The surface in question is an exposed strand edge on the target with acidic side chains along it, flanked by a helix and some loops. The binder is a nanobody of 121 residues that covers it mostly with its third loop, CDR3. The target is a DNA polymerase III epsilon subunit-like protein from Streptomycetaceae, possibly one domain of it. Everything said here about structure or binding was computed; nobody measured any of it.

Target: MRSQGYAVVDLETTGSSPWRHRIVEVGVVLMDADARPQGEFETLLCPDSPVGPTHIHGIRQQDVTDAPAFADVAPHLLRLLRGRVFVAHNARCDLSFLAREYERLDIGLPEVPWLCTMRMAELHLPPLPAPSLTACRRAAGLPAHRAHTALGDARATAELFRRYAAMYPSRPVAWGGLLRRAAGMRWPEEGWAVHAGTSGAKGNDRRPPAVPRSGRSGE

Starting nanobody: QVQLVESGGGLVQAGGSLRLSCAASGFISSISAPRWYRQAPGKEREWVAAITLSGGETYYADSVKGRFTISRDNAKNTVYLQMNSLKPEDTAVYYCNVEFNLFKGMRARYWGQGTQVTVSA

Modelled complex:
């Protein structure tokens, strides 16, 4: 039995309804079964509609004009999620958005095993009036977080998840069960994504940071 | 899944040299922005070296400039770090980090599991 670990996900959306609104940004942090970072993924998405509250997510309409559609990203994102426990701050909400986007492509997202860092706060942190990511991080003794991107928030969620994991001498039995269920789960075949099979470098010359970027890499 | 495997670490005397390798496998386009980081016991992970997408520009942390050289072999999807004139303060776990630009600004970054370098006085 081989589990791949966790996929920590954050989404930015055009609004609050998975049925009416679309995803405009995706951030993913991959972690192994010991909750150690393995990789990251981020993209903007063109939602075919107004981007919604820019003052909340920081994304303007012109920022997504040339971004991929969800159909372009869907096969790659599925490969990242495959075999992993889904982790998010308010995980059921994010899974609903993903399920609707895949459904628009006639793809049934399986019932992915998941953990919610917001729900986990009830077991791991002192009572909070509102278990926002910021509030939970503060109660867990983590540094202030200022990310306005989906990847930045996914990193912050991953740090919180690692803090919860550190409260146990070894992985909780329930998490082991989720990891095993994720590893054995049947996923859609990859041959369906003709449009998203095209890839290539977009010519971004990436200078190394002179100073570590905000939203620290994991450990 | 993408996998990065570092190798070439070990124990070496001060003044010596080591060459680290980082082989990438799995779902991969060409490596676009390879980097090396290191983490000494009790310290935060720090950036060491990077090479740009063009492959013509290399950048180094001040502490290693002139002693370390990053390079790549695109045919093998492998990144190297040549470390010369090693000092005890270079002792750390060295991590490969690579970035891929996939399609329309989709970006992915992966970390290796690390390789130990120990420099004795």
């Amino acid at each position: 039995m081989r589990s791949q670990g966790y996929a920590v996900v954050d989404l930015e959306t055009t609004g609050s309804s998975p049925w009416r609104h679309r995803i405009v940004e995706v951030g993913v942090v991959l972690m192994d079964a010991d909750a150690r970072p393995q990789g990251e993924f981020e993209t903007l998405l063109c939602p075919d509609s107004p981007v919604g509250p820019t003052h909340i997510h920081g994304i303007r309409q012109q920022d997504v004009t040339d971004a991929p559609a969800f159909a372009d990203v869907a096969p790659h994102l599925l490969r990242l999620l495959r075999g992993r426990v889904f982790v998010a701050h308010n995980a059921r909400c994010d899974l609903s958005f993903l399920a609707r986007e895949y459904e628009r492509l006639d793809i049934g997202l399986p019932e992915v095993p998941w953990l919610c860092t917001m729900r986990m706060a009830e077991l791991h942190l002192p009572p909070l009036p509102a278990p926002s990511l910021t509030a939970c991080r503060r109660a867990a003794g983590l540094p202030a977080h200022r990310a306005h991107t989906a990847l930045g928030d996914a990193r912050a969620t991953a740090e919180l998840f690692r803090r919860y994991a550190a409260m146990y001498p070894s992985r909780p039995v329930a998490w082991g069960g989720l990891l095993r269920r994720a590893a054995g789960m049947r996923w859609p075949e990859e041959g369906w994504a003709v449009h998203a099979g095209t890839s290539g470098a977009k010519g971004n010359d990436r200078r190394p940071p002179a100073v570590p970027r905000s939203g620290r890499s994991g450990e | 899944q993408v996998q990065l495997v570092e190798s070439g670490g070990g124990l070496v005397q001060a003044g010596g040299s080591l060459r680290l390798s980082c082989a990438a496998s799995g779902f991969i386009s060409s490596i676009s922005a390879p980097r090396w980081y290191r983490q000494a016991p009790g310290k935060e992970r720090e950036w060491v070296a990077a090479i740009t997408l063009s492959g013509g520009e290399t950048y180094y942390a001040d502490s290693v400039k002139g002693r370390f050289t990053i390079s790549r072999d695109n045919a093998k999807n492998t990144v190297y770090l040549q470390m010369n004139s090693l000092k005890p303060e270079d002792t750390a776990v060295y991590y490969c980090n690579v970035e891929f630009n996939l399609f329309k600004g989709m970006r992915a970054r992966y970390w290796g599991q690390g390789t130990q370098v120990t420099v004795s006085a």

Numbering runs sequentially along each chain, so it won't match the usual antibody schemes. In the starting model, binder Arg107, Arg109 and Trp111 paired backbone to backbone with target Glu42, Glu40 and Gln38. The two arginines also made salt bridges to those glutamates. Binder Leu102 and Phe103 met the target helix at His76 and Asp72, and Met106 sat among Phe41, Thr43 and Val73. Each mutant below is compared with the template, meaning the best design up to that point.

### Mutant 1: p.Phe27Trp, p.Lys104Asn

Replacing Phe27 in CDR1 with Trp and Lys104 in CDR3 with Asn gave a mutant much less likely to bind, by the model. In the template, Phe27 lay against target Arg79, and Lys104 reached Pro68 and Lys202. No reliable placement came out for the mutant, so its new contacts are unknown. Asn is shorter than Lys and may have lost that reach, but the two replacements weren't separated. The template stayed.

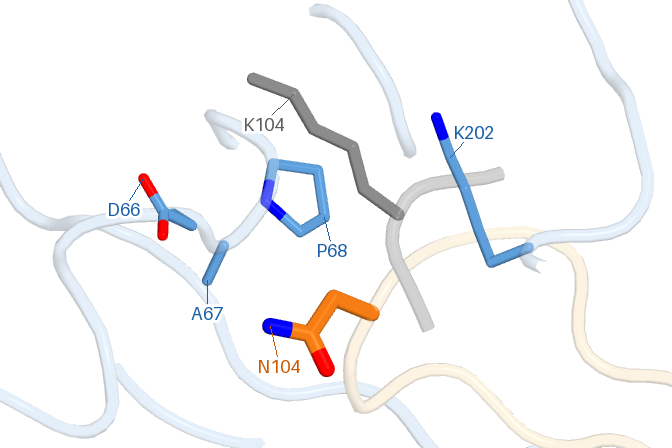
p.Lys104Asn laid onto the earlier pose, with the old side chain in gray, the new one in orange and target Asp66, Ala67, Pro68 and Lys202 in blue. The close-ups each come from a single predicted structure, whose polar contacts are dashed; the text follows the consensus of the predictions, so the two can differ.

### Mutant 2: p.Tyr110Thr

This single replacement, near the end of CDR3, left the binder much less likely to bind, by the model. Tyr110 had rested on target Gly39, and the model couldn't place the Thr version dependably. The likely reason is the lost aromatic ring, since Thr offers far less surface. The template was unchanged.

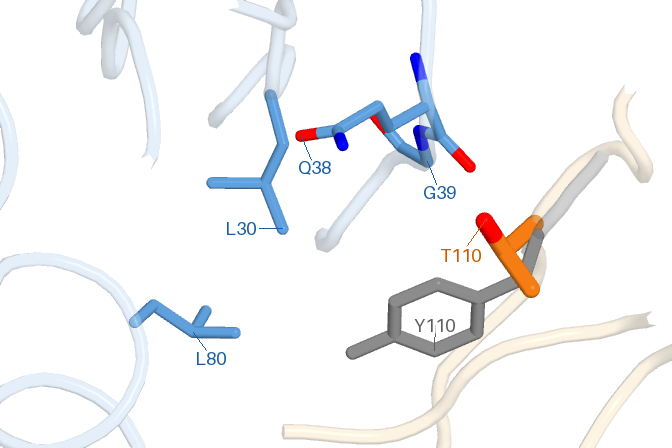
p.Tyr110Thr laid onto the earlier pose, near target Leu30, Gln38, Gly39 and Leu80.

### Mutant 3: p.Leu102Ser, p.Arg107Tyr

With both CDR3 replacements in place, the model called the binder much less likely to bind. Leu102 had touched target His76, while Arg107 had paired with Glu42 through both its backbone and its charge. The mutant had no trustworthy pose. Small, polar Ser probably couldn't replace Leu's greasy contact, though the pair doesn't show how much Tyr107 mattered. The template held.

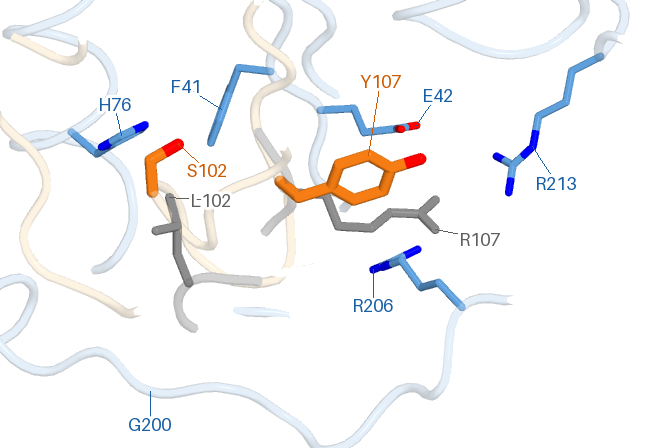
p.Arg107Tyr and p.Leu102Ser laid onto the earlier pose, with target Phe41, Glu42, His76, Gly200, Arg206 and Arg213.

### Mutant 4: p.Glu99Asp, p.Leu102Tyr, p.Phe103Lys, p.Ala108Val

By the model, this four-way CDR3 mutant was much less likely to bind. Before, Leu102 had touched target His76, Phe103 had covered Asp72, Ala108 had only grazed Glu40 and Phe41, and Glu99 had made no steady contact. Again the pose was unreliable. The contacts don't explain the result: Lys beside Asp72 even looks reasonable on charge. The template carried on.

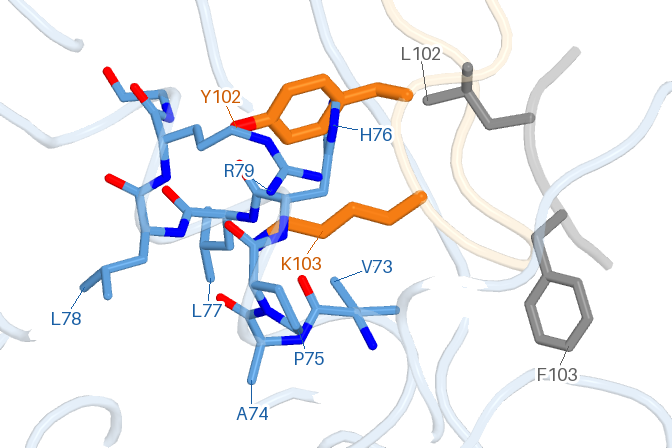
p.Phe103Lys and p.Leu102Tyr laid onto the earlier pose, with the target helix from Val73 to Leu80.

### Mutant 5: p.Leu53Ile, p.Leu102Val

The model made this pair much less likely to bind too. Leu53, in CDR2, had no steady target contact, whereas Leu102 lay on target His76. The prediction gave no dependable interface for the mutant. Val is greasy like Leu but shorter, so it may have filled the space by His76 less well; that remains a guess, because Leu53 changed as well. The template stood.

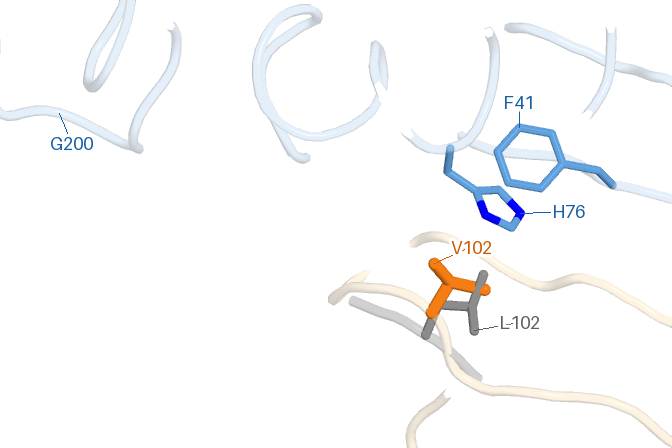
p.Leu102Val, with target Phe41, His76 and Gly200.

### Mutant 6: p.Gly105His, p.Ala108Leu

More likely to bind, by the model: that was the verdict on these two CDR3 replacements, and the mutant became the new template. Gly105 and Ala108 had made only glancing contact. His105 hydrogen-bonded to target Asp66, lay against Leu44, Asp66 and Ala67, and used its backbone to bond Thr43 and Leu44. Leu108 settled on Phe41 and Leu80. The pose shifted, Lys104 gained a salt bridge to Asp66, and Tyr110 let go of Gly39. Filling space that had been nearly empty probably helped, but the credit is shared.

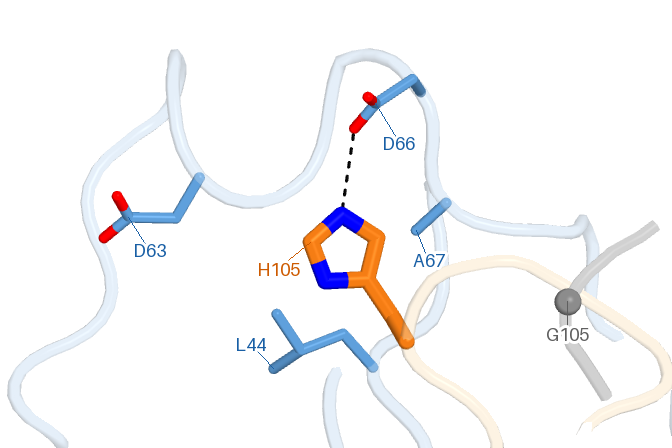
p.Gly105His, with the old binder laid onto the new pose, near target Leu44, Asp63, Asp66 and Ala67.

### Mutant 7: p.Arg107Tyr, p.Arg109Tyr

Swapping both CDR3 arginines for Tyr made the binder less likely to bind, by the model. Both positions kept their backbone pairing, to target Glu42 and Glu40. Arg109 gave up its salt bridge to Glu40, yet Tyr109 gained hydrogen bonds to Glu42 and Arg207, and Tyr107 lay on Glu42 and Arg207. Trp111 lost Gly39 and Glu40 as the pose moved. With gains and losses so mixed, the contacts don't clearly account for the drop. The template of mutant 6 stayed.

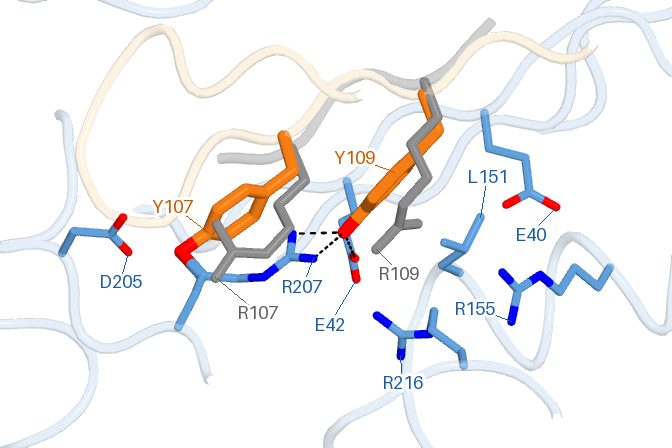
p.Arg109Tyr and p.Arg107Tyr, with target Glu40, Glu42, Leu151, Arg155, Asp205, Arg207 and Arg216.

### Mutant 8: p.Ser32Arg, p.Ile51Ala, p.Leu53Ile, p.His105Asn

This set, spread over all three loops, was much less likely to bind, by the model. In the template, Ser32 brushed target Arg207, Leu53 touched Asp205, Ile51 had no steady contact, and His105 held the Asp66 region. The mutant's pose couldn't be trusted. Placing Arg32 near Arg207 may have set like charges against each other, but losing His105 is an equally open explanation. The template survived.

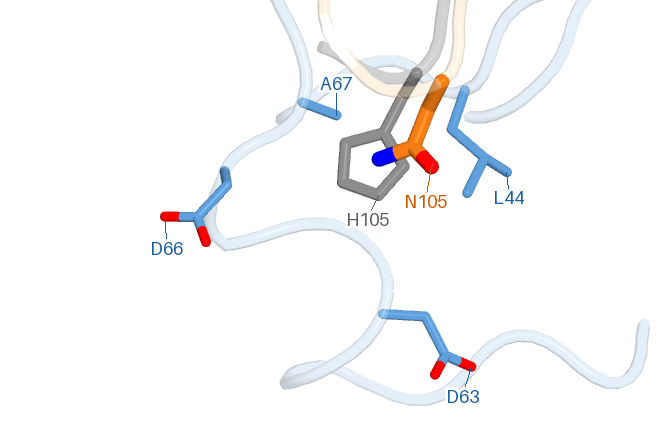
p.His105Asn, with target Leu44, Asp63, Asp66 and Ala67.

### Mutant 9: p.Met106Leu, p.Leu108Phe

These two greasy-for-greasy CDR3 replacements left the binder less likely to bind, by the model. Leu106 kept target Phe41 and Thr43 but traded His76 for Val73, and Phe108 still covered Phe41 and Leu80. Elsewhere, Phe103 came off Asp72 and His105 lost its backbone pairing with Leu44. Perhaps the new shapes fitted less well and nudged the loop, though the pair can't say which one did it. The template remained.

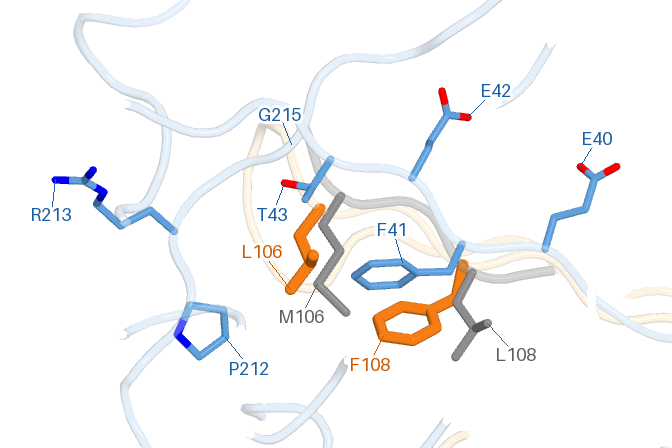
p.Met106Leu and p.Leu108Phe, with target Glu40, Phe41, Glu42, Thr43, Pro212, Arg213 and Gly215.

### Mutant 10: p.Pro34Glu, p.Phe103Ala, p.Lys104Arg, p.Arg107Tyr

Here the model judged the binder much more likely to bind, and all four replacements entered the template. Glu34, in CDR1, made no steady target contact, and neither had Pro34. Ala103 moved from target Pro68 and Asp72 to Gly200. Arg104 kept Lys104's salt bridge to Asp66. Tyr107 kept its backbone pairing with Glu42, lay on that residue and hydrogen-bonded to Asp205. Those extra Tyr107 contacts may have contributed, but the pose shifted and no single replacement can claim the gain.

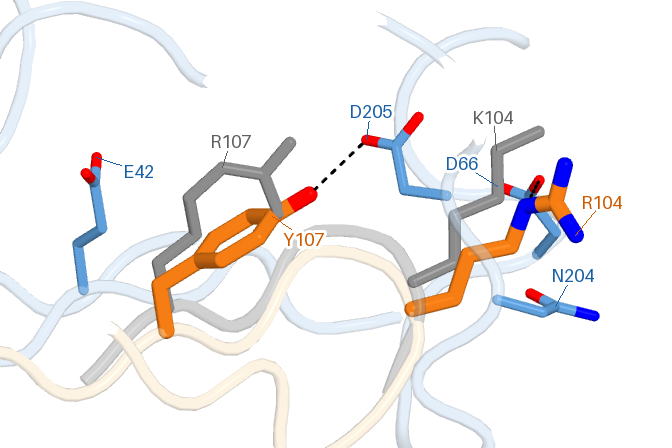
p.Arg107Tyr and p.Lys104Arg, with target Glu42, Asp66, Asn204 and Asp205.

### Mutant 11: p.Tyr107Trp, p.Leu108Ile

The model found this CDR3 pair about as likely to bind as the template, which therefore stayed. Trp107 kept the backbone pairing and the contact with target Glu42 but lost the hydrogen bond to Asp205. Ile108 held Leu80 and dropped Phe41. His105 regained its pairing with Leu44, while Ala33, Arg35 and Thr52 left Pro209. A large aromatic ring still lay on Glu42, which may be why little changed.

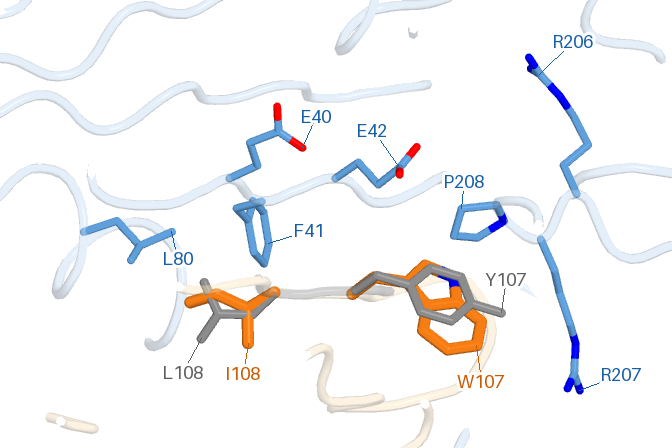
p.Tyr107Trp and p.Leu108Ile, with target Glu40, Phe41, Glu42, Leu80, Arg206, Arg207 and Pro208.

### Mutant 12: p.Tyr107Met

Alone, this replacement made the binder less likely to bind, by the model. Met107 kept the backbone pairing with target Glu42, but its side chain no longer lay on that residue, and the hydrogen bond to Asp205 went too. Tyr110 gained Leu30, while Arg35 lost Pro209. Losing the aromatic contact with Glu42 is the likeliest reason. The template was retained.

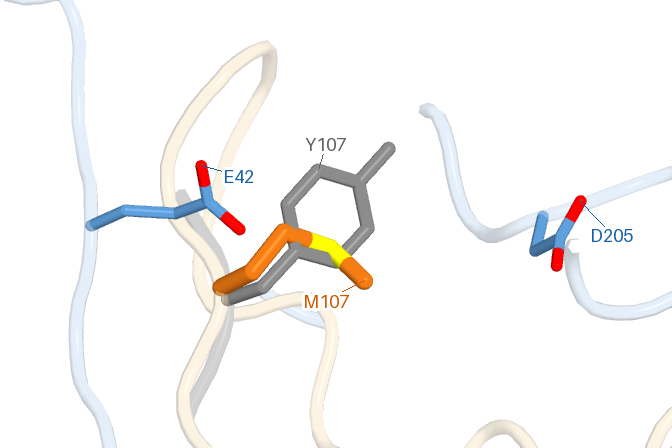
p.Tyr107Met, with target Glu42 and Asp205.

### Mutant 13: p.Tyr59Gln, p.Met106Glu

With Tyr59 in CDR2 and Met106 in CDR3 both replaced, binding became much less likely, by the model. Tyr59 had covered target Pro208 and Pro209; Gln59 only skimmed Pro208 and Ala210. Glu106 kept Phe41 and Thr43 and hydrogen-bonded to His76, but lost Pro68 and Val73. A negative charge probably suits that largely greasy pocket poorly, though Gln59 may share the blame. The template stayed.

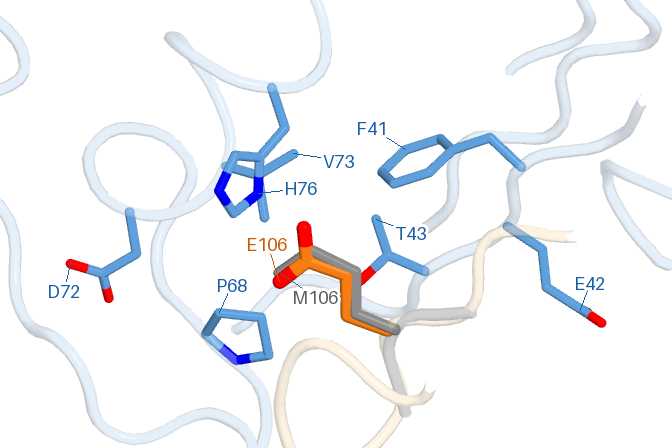
p.Met106Glu, with target Phe41, Glu42, Thr43, Pro68, Asp72, Val73 and His76.

### Mutant 14: p.Arg109Tyr

On its own, this CDR3 replacement left the binder about as likely to bind, by the model. Arg109 had made salt bridges to target Glu40 and Glu42 while sitting near the like-charged Arg155. Tyr109 lay on both glutamates and hydrogen-bonded to Glu42, with the backbone pairing to Glu40 intact. Trp111 gained Glu40, but three binder residues left Pro209. The new polar and aromatic contacts may have made up for the lost charge. The template didn't change.

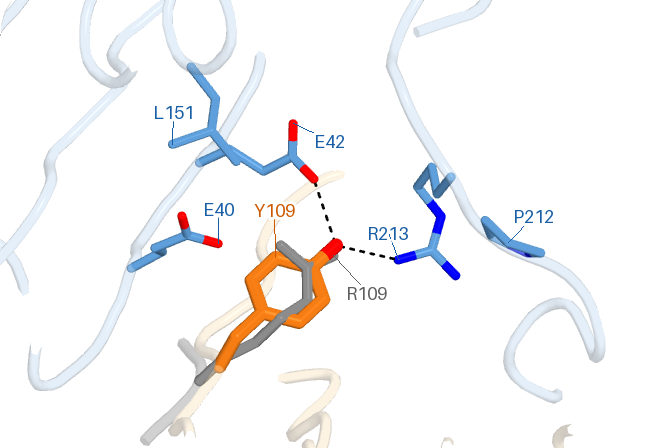
p.Arg109Tyr, with target Glu40, Glu42, Leu151, Pro212 and Arg213.

### Mutant 15: p.Ser29Tyr

This lone CDR1 replacement made the binder more likely to bind, by the model, and it joined the template. Ser29 had made no steady target contact, whereas Tyr29 both hydrogen-bonded to His76 and lay against it. Ile28 also reached Arg79, and Tyr110 reached Leu30. In exchange, Arg35 lost Pro209, Tyr107 lost its hydrogen bond to Asp205, and Arg109 lost its salt bridge to Glu40. A ring with a polar end probably suited His76 well.

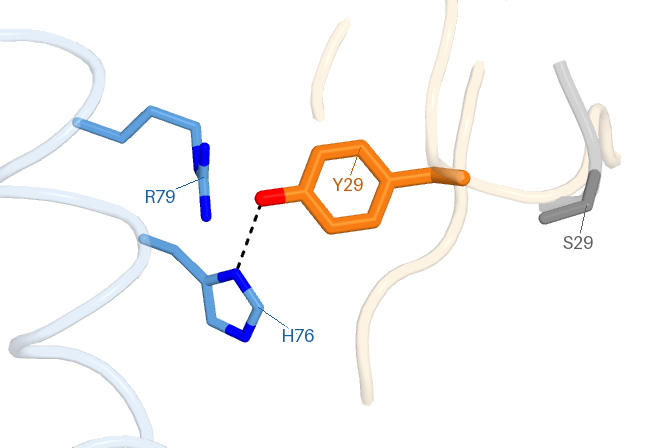
p.Ser29Tyr, with the old binder laid onto the new pose, near target His76 and Arg79.

### Mutant 16: p.Leu102Asp

Changing only Leu102 made the binder much less likely to bind, by the model. Leu102 had lain on target His76; Asp102 made no steady contact at all. The pose shifted, and Ile28 lost Arg79, His105 its hydrogen bond to Asp66, and Met106 its contact with Pro68. A charged side chain probably couldn't stand in for the greasy one. The template of mutant 15 stayed.

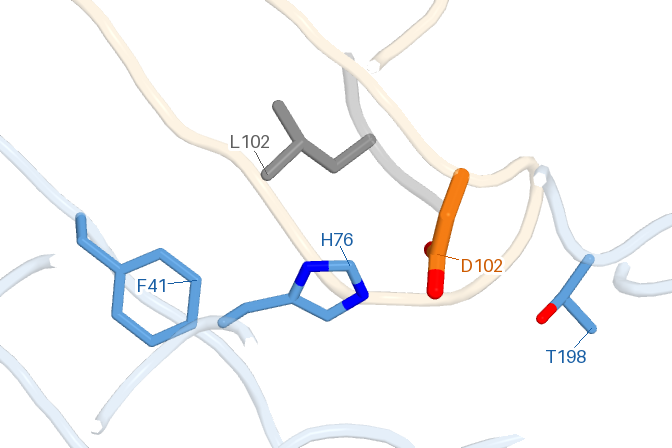
p.Leu102Asp, with target Phe41, His76 and Thr198.

### Mutant 17: p.Leu108Phe, p.Arg109Leu

The model rated this CDR3 pair much less likely to bind. Phe108 kept target Phe41 and Leu80 and added Glu40. Leu109 kept its backbone pairing with Glu40 and touched Arg207, but the salt bridge to Glu42 was gone. Ile28 also lost Arg79, and Tyr110 lost Leu30. Leu can neither carry charge nor hydrogen-bond through its side chain, which may be why it failed to satisfy the glutamates, although Phe108 changed too. The template held.

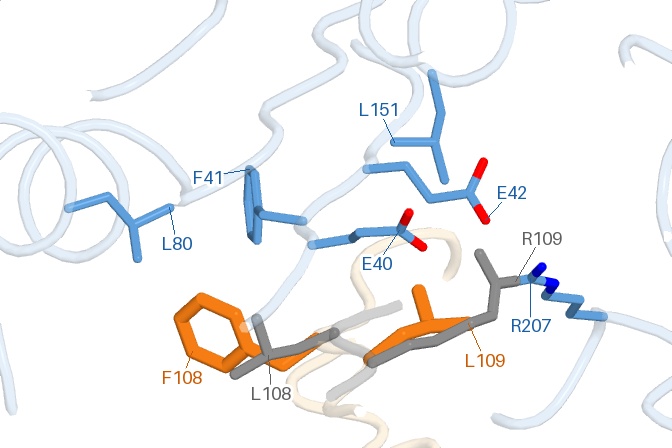
p.Arg109Leu and p.Leu108Phe, with target Glu40, Phe41, Glu42, Leu80, Leu151 and Arg207.

### Mutant 18: p.Ile28Phe, p.Arg35Asp, p.Tyr59Asn, p.Leu108Lys

By the model, these four replacements together were much less likely to bind. Ile28 had touched target Arg79, Arg35 Pro212, Tyr59 Val211, and Leu108 Phe41 and Leu80. No dependable pose emerged. Putting a charged Lys against two greasy residues is one plausible fault, but nothing isolates it. The template remained as it was.

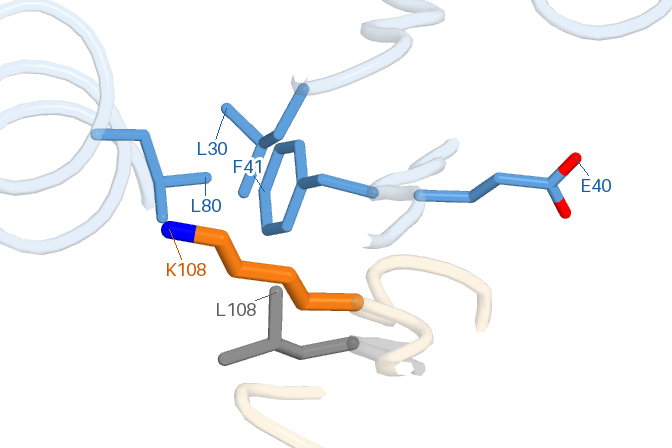
p.Leu108Lys laid onto the earlier pose, with target Leu30, Glu40, Phe41 and Leu80.

### The best design and what this target wants

The overall best was mutant 15, much more likely to bind than the starting nanobody, by the model. It carried Tyr29, Glu34, Ala103, Arg104, His105, Tyr107 and Leu108.

Best design: QVQLVESGGGLVQAGGSLRLSCAASGFIYSISAERWYRQAPGKEREWVAAITLSGGETYYADSVKGRFTISRDNAKNTVYLQMNSLKPEDTAVYYCNVEFNLARHMYLRYWGQGTQVTVSA

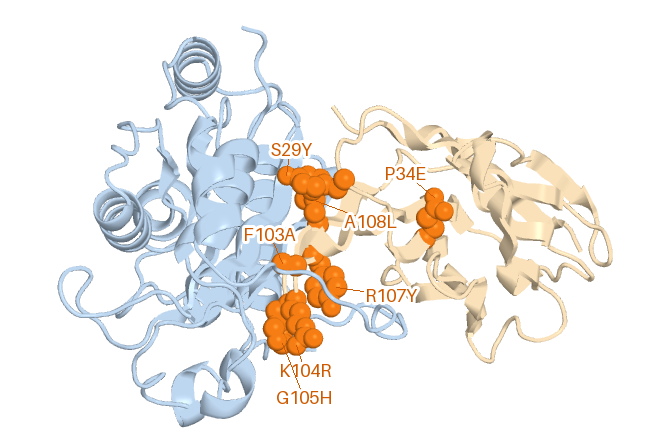
The whole final complex, with the target in pale blue, the binder in pale orange and the side chains that differ from the start as orange spheres.

The predictions favored a CDR3 that runs along the target strand from Gln38 to Leu44, with side chains matched to what lies beside it. Next to His76, they favored Leu at binder position 102: Ser, Tyr, Val and Asp all did much worse, though only Asp was tried alone. Tyr29 beside the same histidine was a clear gain by itself.

Around Phe41 and Leu80, a greasy residue at 108 looked best. Leu arrived in a winning pair and Ile in a neutral one, while Phe, Val and Lys appeared only in losing combinations. Met106 suited the neighboring pocket, and its Leu and Glu versions lost, each alongside another replacement. Near Asp66, His105 and a positive charge at 104 were favored, with their individual shares unproven.

Against Glu42, position 107 favored an aromatic side chain over Met. At 109, Arg and Tyr came out level, while Leu fell in a pair. Tyr110 should stay, since Thr alone did great damage. Keeping Tyr59 over the proline-rich loop also looked prudent, as Gln and Asn both appeared in losing sets. The things to avoid, then, are charge in the greasy pockets, small or charged residues at 102, and trimming the aromatic residues at 107 and 110.